Engineer: How does this antibody Fv sit on its target, 6-carboxy-5,6,7,8-tetrahydropterin synthase?

Starting design: VH: DVQLQESGPSLVKPSQTLSLTCSVTGDSITRHAWSWIRKFPGNRLEYMGYVLNDEFIYYNPSLKSRISITRDTSKNQYYLDLNSVTTEDTATYYCANFRLGYWGQGTLVTVSA VL: DIVLTQSPATLSVTPGNSVSLSCRASQSKKGTFHWYQQKSHESPRLLIKYASTRESGIPSRFRGRGRGTRFRLSINSVETEDFGMYFCQQRNIFSSTFGGGTKLEIK

Target: MKLQAIRLHDFSMGHRVIGEGPDNKCAHLHGHNYRVIFYCESEQESDTDNSSGYVVNLSIVKEKLCMWVEDNYDHRMMIWDKDPILSKLQELEPDHIVSVPFKPSTENIAHHLLTVVGPLQLAGTGARLTKVEIIETMKCSSIAEI

Predicted structure:
């Protein structure tokens, strides 16, 4: 039996995704009210240890993942580090541009949270991030999963 | 408990590549990110970088044109390569986990002609 | 670019007295803050993680605190084994920086 800890966090962020041709609406700066959903499990292989009464502490997930997103993404503009407008944006908003090594599509953001942020933020806690879902609109979401 | 041990040459000539190995025992290197740090004469520490996995590696910007950090999960080892060394790269080199809670013993590397 | 400024550079103290070491970050935090000890001929040792949490096995005489850009490490009733170098670190996924260090030495 495998137990999961699940937490949601909402944040507002701007971005653009370039390189999809001349009719790409996502190539213009715009923003969303995102919801991220983190799914965590114990790093221990056995889920039958009853000594603690739970497998993953939800406060750890909030502190390490949800608050990280709050501190690093919320009310920021996420821009690919090869985007030609990056330096001009950094001149205008030197403290509120999030430069990333990937085109900031919802699926790439979820993949980055799953494969980079989760492992580094949860290091030494006994918890492992196994799934990330990002809801961009009521109708659109992306999932990264191990 | 996790243990780390550095190995490699103690003397490197200028312009050559400094190559070090960190051997990890007590856990799989796939479970963590792994760091290299160096201490110069005069007791200054410099964080050099870390490897999380083959797709995500961080390098200190001051080193990024010269540094490579890689791993071999089958040997439970990770590696530092520092190209084009000068005498200013003389330091004690440490491997450590990402949290810097476990450190190797350190290895002094001297760069001299 | 985060710069960590440690002061004083050297701190002389008689064993049994208490001291406080300072670390100032050039920017408000987007990362986590940690303290390390390095004694002569030893590897660095993690003392305090996340500004105020002692690592396992660290004596209670070591206390960390701080907010914003200002962080302090206190050592109550310094023991002879405490002499050596102390470093602060600010760590982020995209960067990691050490302070220049404070040497704690016998007066």
């Amino acid at each position: 039996m495998k137990l999961q800890a699940i937490r949601l966090h909402d944040f507002s962020m701007g971005h653009r995704v370039i390189g999809e041709g001349p009719d790409n609406k996502c190539a213009h700066l715009h923003g969303h009210n995102y919801r991220v959903i983190f799914y965590c499990e114990s790093e221990q292989e056995s889920d039958t240890d009853n000594s603690s009464g739970y497998v993953v502490n939800l406060s750890i997930v909030k502190e390490k993942l949800c608050m990280w997103v709050e501190d690093n993404y919320d009310h920021r503009m996420m821009i690919w580090d090869k985007d030609p407008i990056l330096s001009k944006l950094q001149e205008l908003e030197p403290d509120h541009i999030v430069s990333v090594p990937f085109k900031p599509s919802t699926e790439n953001i979820a993949h980055h949270l799953l494969t980079v942020v989760g492992p580094l933020q949860l290091a030494g806690t006994g918890a492992r991030l196994t799934k990330v879902e990002i809801i961009e609109t009521m109708k659109c979401s992306s999932i990264a999963e191990i | 408990d996790v243990q780390l041990q550095e190995s490699g040459p103690s003397l490197v000539k200028p312009s050559q590549t400094l190559s070090l190995t960190c051997s990890v025992t007590g856990d799989s290197i796939t479970r963590h990110a792994w760091s290299w740090i160096r201490k110069f004469p005069g007791n200054r520490l410099e964080y050099m970088g870390y490897v999380l996995n083959d797709e995500f590696i961080y390098y200190n910007p001051s080193l990024k044109s010269r540094i490579s950090i890689t791993r071999d999960t089958s040997k439970n080892q990770y590696y530092l390569d520092l190209n084009s060394v000068t005498t200013e790269d003389t330091a004690t080199y440490y491997c450590a986990n990402f949290r810097l809670g476990y450190w190797g013993q350190g290895t002094l590397v001297t760069v001299s002609a | 670019d985060i710069v960590l400024t440690q002061s004083p550079a050297t701190l002389s103290v008689t064993p049994g007295n208490s001291v406080s070491l300072s670390c100032r970050a050039s920017q408000s935090k987007k990362g986590t803050f940690h303290w390390y000890q390095q004694k002569s001929h030893e590897s660095p040792r993690l003392l305090i993680k996340y500004a105020s949490t002692r690592e396992s096995g660290i004596p209670s005489r070591f206390r960390g605190r701080g907010r914003g850009t200002r962080f302090r490490l206190s050592i109550n009733s310094v023991e002879t084994e405490d002499f050596g170098m102390y470093f602060c670190q600010q760590r982020n996924i995209f960067s990691s920086t050490f302070g220049g260090g404070t040497k704690l030495e016998i007066k």

Analyst: It rests against a largely helical patch. With each chain numbered sequentially, heavy-chain Tyr50, Leu52 and Phe98 gather around target Leu120, while heavy-chain Phe56 and light-chain Phe94 meet target His112. Light-chain Ile93 touches target Trp68, Val117 and Leu120. These structures are models, so every binding effect is a prediction rather than a measurement.

Engineer: Does changing heavy-chain Tyr50 to Arg and Phe98 to Leu weaken or strengthen the modelled association?

Analyst: It is predicted to weaken it greatly. Both rings, from CDR-H2 and CDR-H3 respectively, lie against target Leu120, and without them no reliable pose emerges. This design cannot separate their effects.

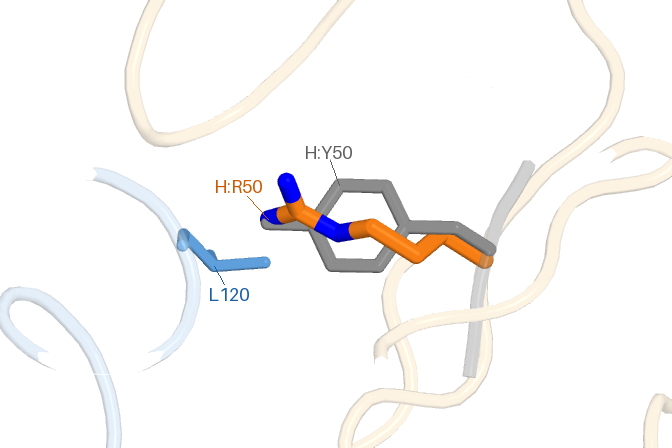
Heavy-chain Tyr50 to Arg is overlaid on the earlier pose near target Leu120, with the old side chain gray, the new orange and the target blue. Only one of the repeated predictions is pictured each time, with dashes for its possible hydrogen bonds; the text follows the consensus of the predictions, so the two can differ.

Engineer: Is heavy-chain Tyr50 to Asp alone predicted to bind weaker than the incumbent, our best design so far, or stronger?

Analyst: Much weaker, by prediction. The binder's placement becomes uncertain. A short, charged side chain is probably a poor substitute for a ring covering the greasy target Leu120.

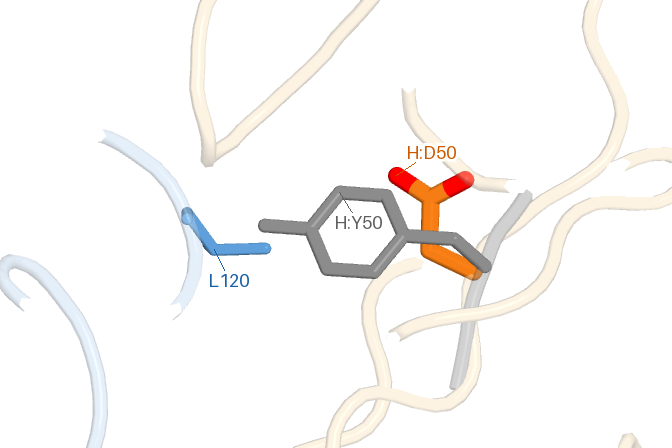
Heavy-chain Tyr50 to Asp is overlaid on the earlier pose beside target Leu120.

Engineer: Would heavy-chain Tyr50 to Arg with light-chain Tyr50 to Val make the binder better?

Analyst: Probably not; it looks far worse, with no dependable pose. Besides losing a ring at target Leu120, it removes the CDR-L2 tyrosine that hydrogen-bonds to target Lys64, something valine's side chain cannot do. Either mutation could be responsible.

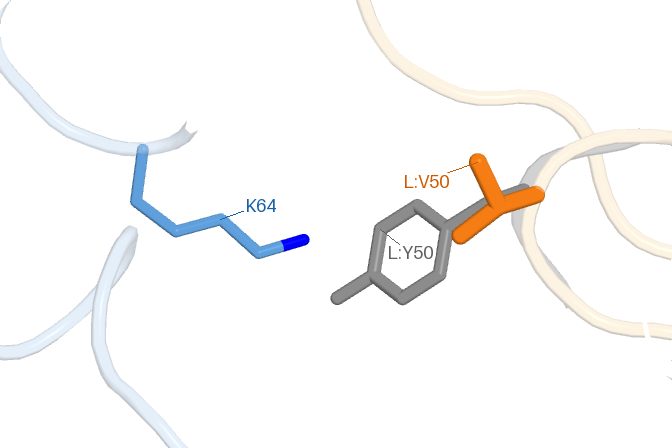
Light-chain Tyr50 to Val is overlaid on the earlier pose near target Lys64.

Engineer: Does heavy-chain Phe56 to Met weaken or strengthen predicted binding?

Analyst: It weakens it in the model, and leaves the pose in doubt. This CDR-H2 ring rests on target His112 and Val116. Methionine is also hydrophobic, but its flexible chain may not replace that flat surface.

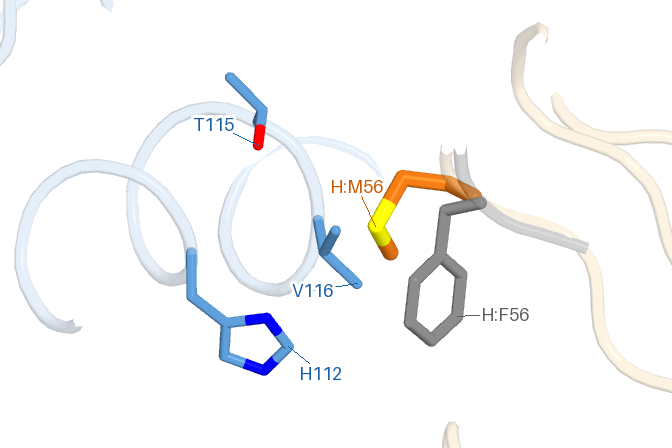
Heavy-chain Phe56 to Met is overlaid on the earlier pose by target His112, Thr115 and Val116.

Engineer: Would heavy-chain Leu52 to Tyr be expected to bind weaker or stronger?

Analyst: The prediction is far weaker. The CDR-H2 leucine nestles against target Val116 and Leu120, whereas tyrosine yields no convincing arrangement. The larger ring may not fit there.

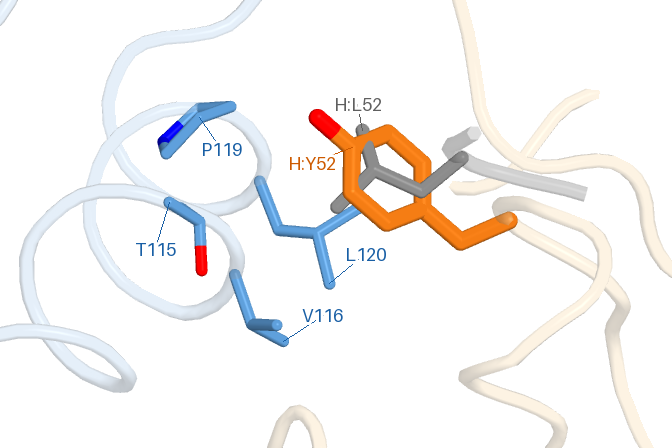
Heavy-chain Leu52 to Tyr is shown with target Thr115, Val116, Pro119 and Leu120.

Engineer: Would heavy-chain Phe98 to Leu by itself improve the binder?

Analyst: Probably not; it looks much worse. This mutation alone is enough to unsettle the pose, suggesting that target Leu120 needs a ring's breadth here as well as hydrophobicity.

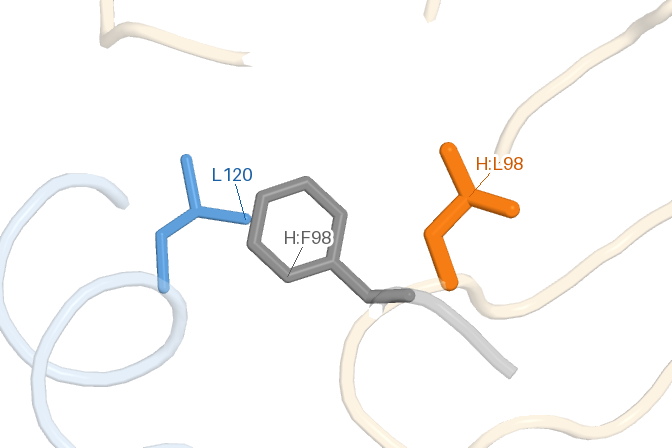
Heavy-chain Phe98 to Leu is shown beside target Leu120.

Engineer: Do heavy-chain Tyr50 to Trp and Phe56 to Tyr together weaken or strengthen the computed association?

Analyst: The prediction is a large weakening. The original rings cover target Leu120, His112 and Val116, and their replacements find no trustworthy pose despite staying aromatic. Extra bulk or the added hydroxyl could be at fault.

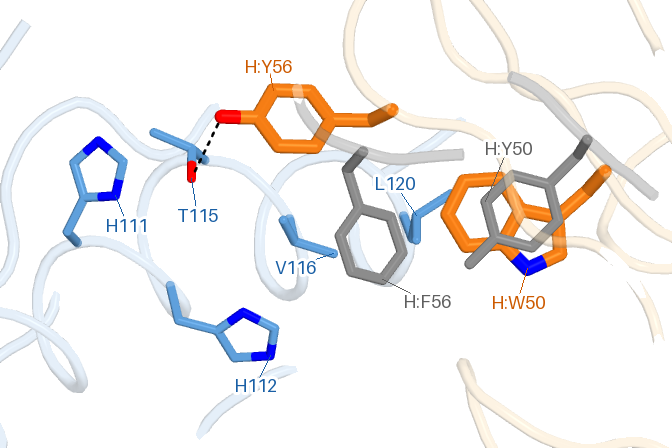
Heavy-chain Tyr50 to Trp and Phe56 to Tyr appear with target His112, Val116 and Leu120.

Engineer: Is light-chain Lys30 to Gly predicted to bind weaker than the incumbent, or stronger?

Analyst: Weaker in the model, and the pose is unclear. This CDR-L1 lysine sits near the similarly charged target Arg76, so removing it might have helped; the contacts don't explain the result. Glycine may loosen the loop. The starting design remains the incumbent.

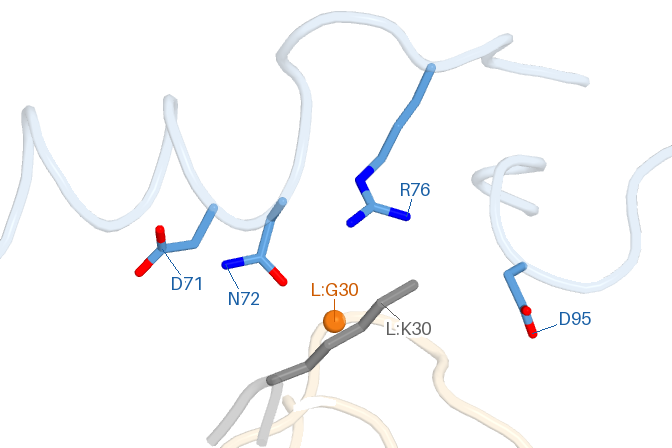
Light-chain Lys30 to Gly is shown near target Asp71, Asn72, Arg76 and Asp95.

Engineer: Would heavy-chain Arg99 to Lys with light-chain Ile93 to Tyr make the binder better?

Analyst: Probably, yes, and both carry forward in the new incumbent. The pose shifts. In CDR-L3, Tyr93 keeps isoleucine's contact with target Trp68, trades Val117 and Leu120 for Asn72, Tyr73 and Val98, and hydrogen-bonds to Tyr73 and His112. Light-chain Lys30 also escapes target Arg76. In CDR-H3, Lys99 gives up arginine's contact with target Ala123 and approaches the positive Lys64. Tyrosine's mix of packing and hydrogen bonding is a plausible explanation, but neither mutation is isolated.

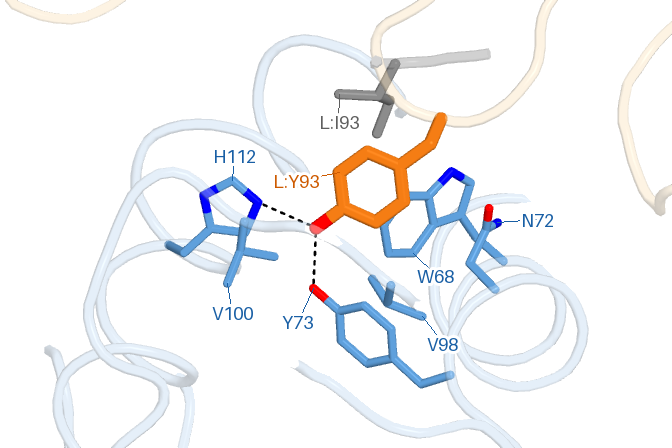
Light-chain Ile93 to Tyr is shown with target Trp68, Asn72, Tyr73 and His112, the old binder overlaid on the new pose.

Engineer: Does heavy-chain Phe98 to Tyr weaken or strengthen modelled binding?

Analyst: It is expected to do neither, so the incumbent stays. Either ring lies against target Leu120, and the hydroxyl gains no evident partner.

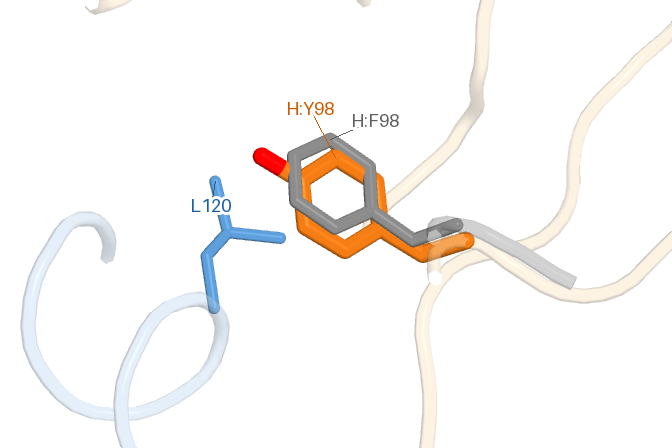
Heavy-chain Phe98 to Tyr is shown next to target Leu120.

Engineer: Would light-chain Tyr93 to Trp be expected to bind weaker or stronger?

Analyst: Much weaker, by prediction, with no settled pose. Tryptophan is bulkier and lacks tyrosine's hydroxyl, so it probably cannot reproduce the fit against target Trp68 or the hydrogen bonds to Tyr73 and His112.

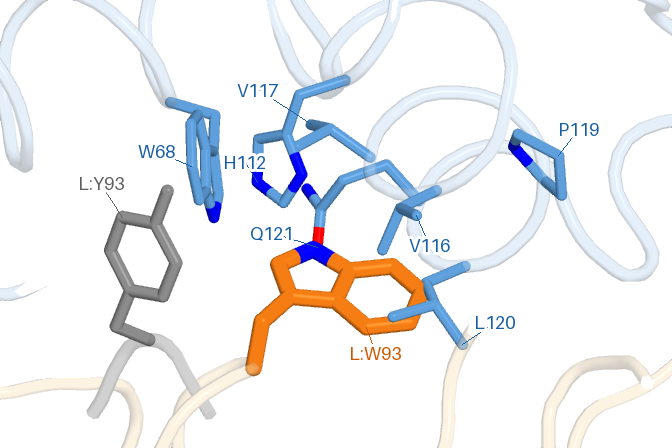
Light-chain Tyr93 to Trp is overlaid on the earlier pose among target Trp68, His112, Val117 and Leu120.

Engineer: Would light-chain Phe94 to Val make the binder better?

Analyst: Probably not; it looks worse. This CDR-L3 ring reaches target Pro101 and His112, while valine holds no lasting contact. Neighbouring Tyr93 moves toward target Val116 and Leu120, losing Asn72 and its hydrogen bond and packing with Tyr73, so Phe94 may help position it. A new hydrogen bond from heavy-chain Lys99 to the backbone of target Ala123 apparently cannot compensate.

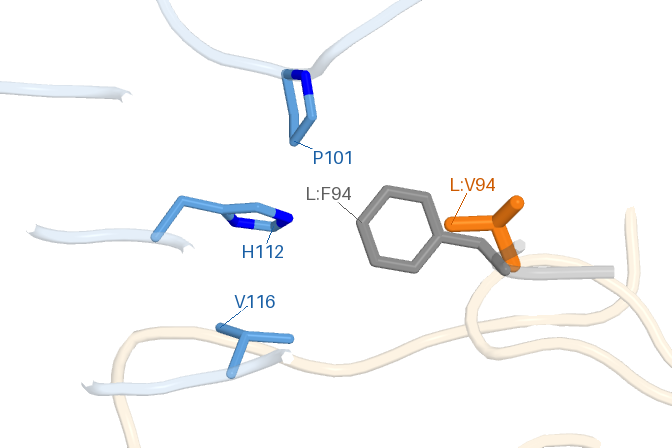
Light-chain Phe94 to Val is shown with target Pro101, His112 and Val116.

Engineer: Does heavy-chain His32 to Asp weaken or strengthen the computed association?

Analyst: It is predicted to strengthen it, making this the incumbent. The CDR-H1 histidine only grazes target Ala123 and Gly124, whereas aspartate settles against Ala123. Heavy-chain Lys99 also gains a hydrogen bond to the backbone of target Gln121. The smaller side chain may let this edge sit closer.

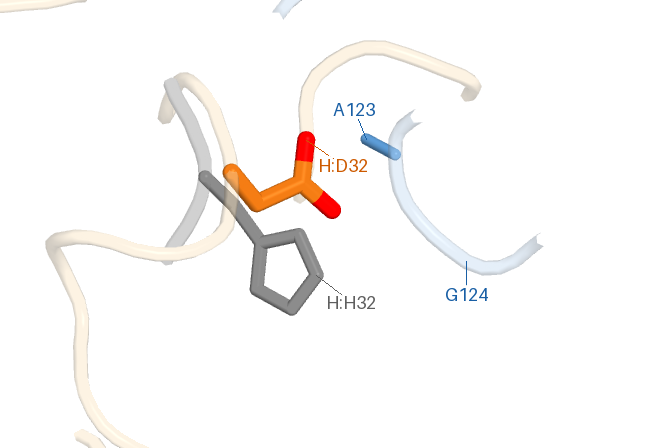
Heavy-chain His32 to Asp is shown beside target Ala123 and Gly124.

Engineer: On this incumbent, is heavy-chain Phe98 to Tyr predicted to bind weaker or stronger?

Analyst: Probably neither; the predictions are roughly equal. The ring still covers target Leu120, though heavy-chain Asp32 slips off target Ala123. Phe98 stays.

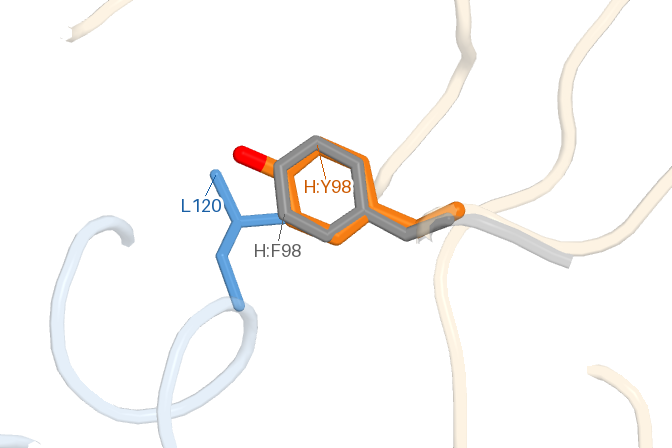
Heavy-chain Phe98 to Tyr is shown against target Leu120.

Engineer: Which design is best overall?

Analyst: The one carrying heavy-chain His32 to Asp and Arg99 to Lys with light-chain Ile93 to Tyr. It is predicted to be far better than the start, with moderate confidence in its interface.

Final design: VH: DVQLQESGPSLVKPSQTLSLTCSVTGDSITRDAWSWIRKFPGNRLEYMGYVLNDEFIYYNPSLKSRISITRDTSKNQYYLDLNSVTTEDTATYYCANFKLGYWGQGTLVTVSA VL: DIVLTQSPATLSVTPGNSVSLSCRASQSKKGTFHWYQQKSHESPRLLIKYASTRESGIPSRFRGRGRGTRFRLSINSVETEDFGMYFCQQRNYFSSTFGGGTKLEIK

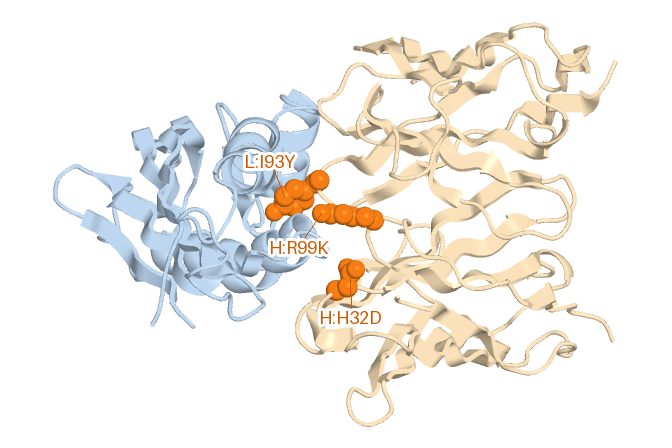
The whole final complex is shown with the target pale blue, the binder pale orange and the changed side chains as orange spheres.

Engineer: What does this target want from a binder?

Analyst: The predictions favor a closely fitted hydrophobic centre around target Val116 and Leu120: heavy-chain Tyr50, Leu52, Phe56, and Phe or Tyr at 98. They also favor light-chain Tyr93 for packing and hydrogen bonding, supported by Phe94, which in the final model meets target Trp68, Val117 and Leu120.

The rim suits polar side chains. Heavy-chain Asp32 sits against target Ala123, and heavy-chain Lys99 bonds to the nearby target backbone despite its closeness to Lys64. Heavy-chain Arg31 and light-chain Lys30 form salt bridges with target Glu43 and Asp71, respectively.

The predictions argue against swapping the central rings for aliphatic or charged side chains, enlarging heavy-chain Leu52 or light-chain Tyr93, and stripping light-chain Lys30 down to glycine.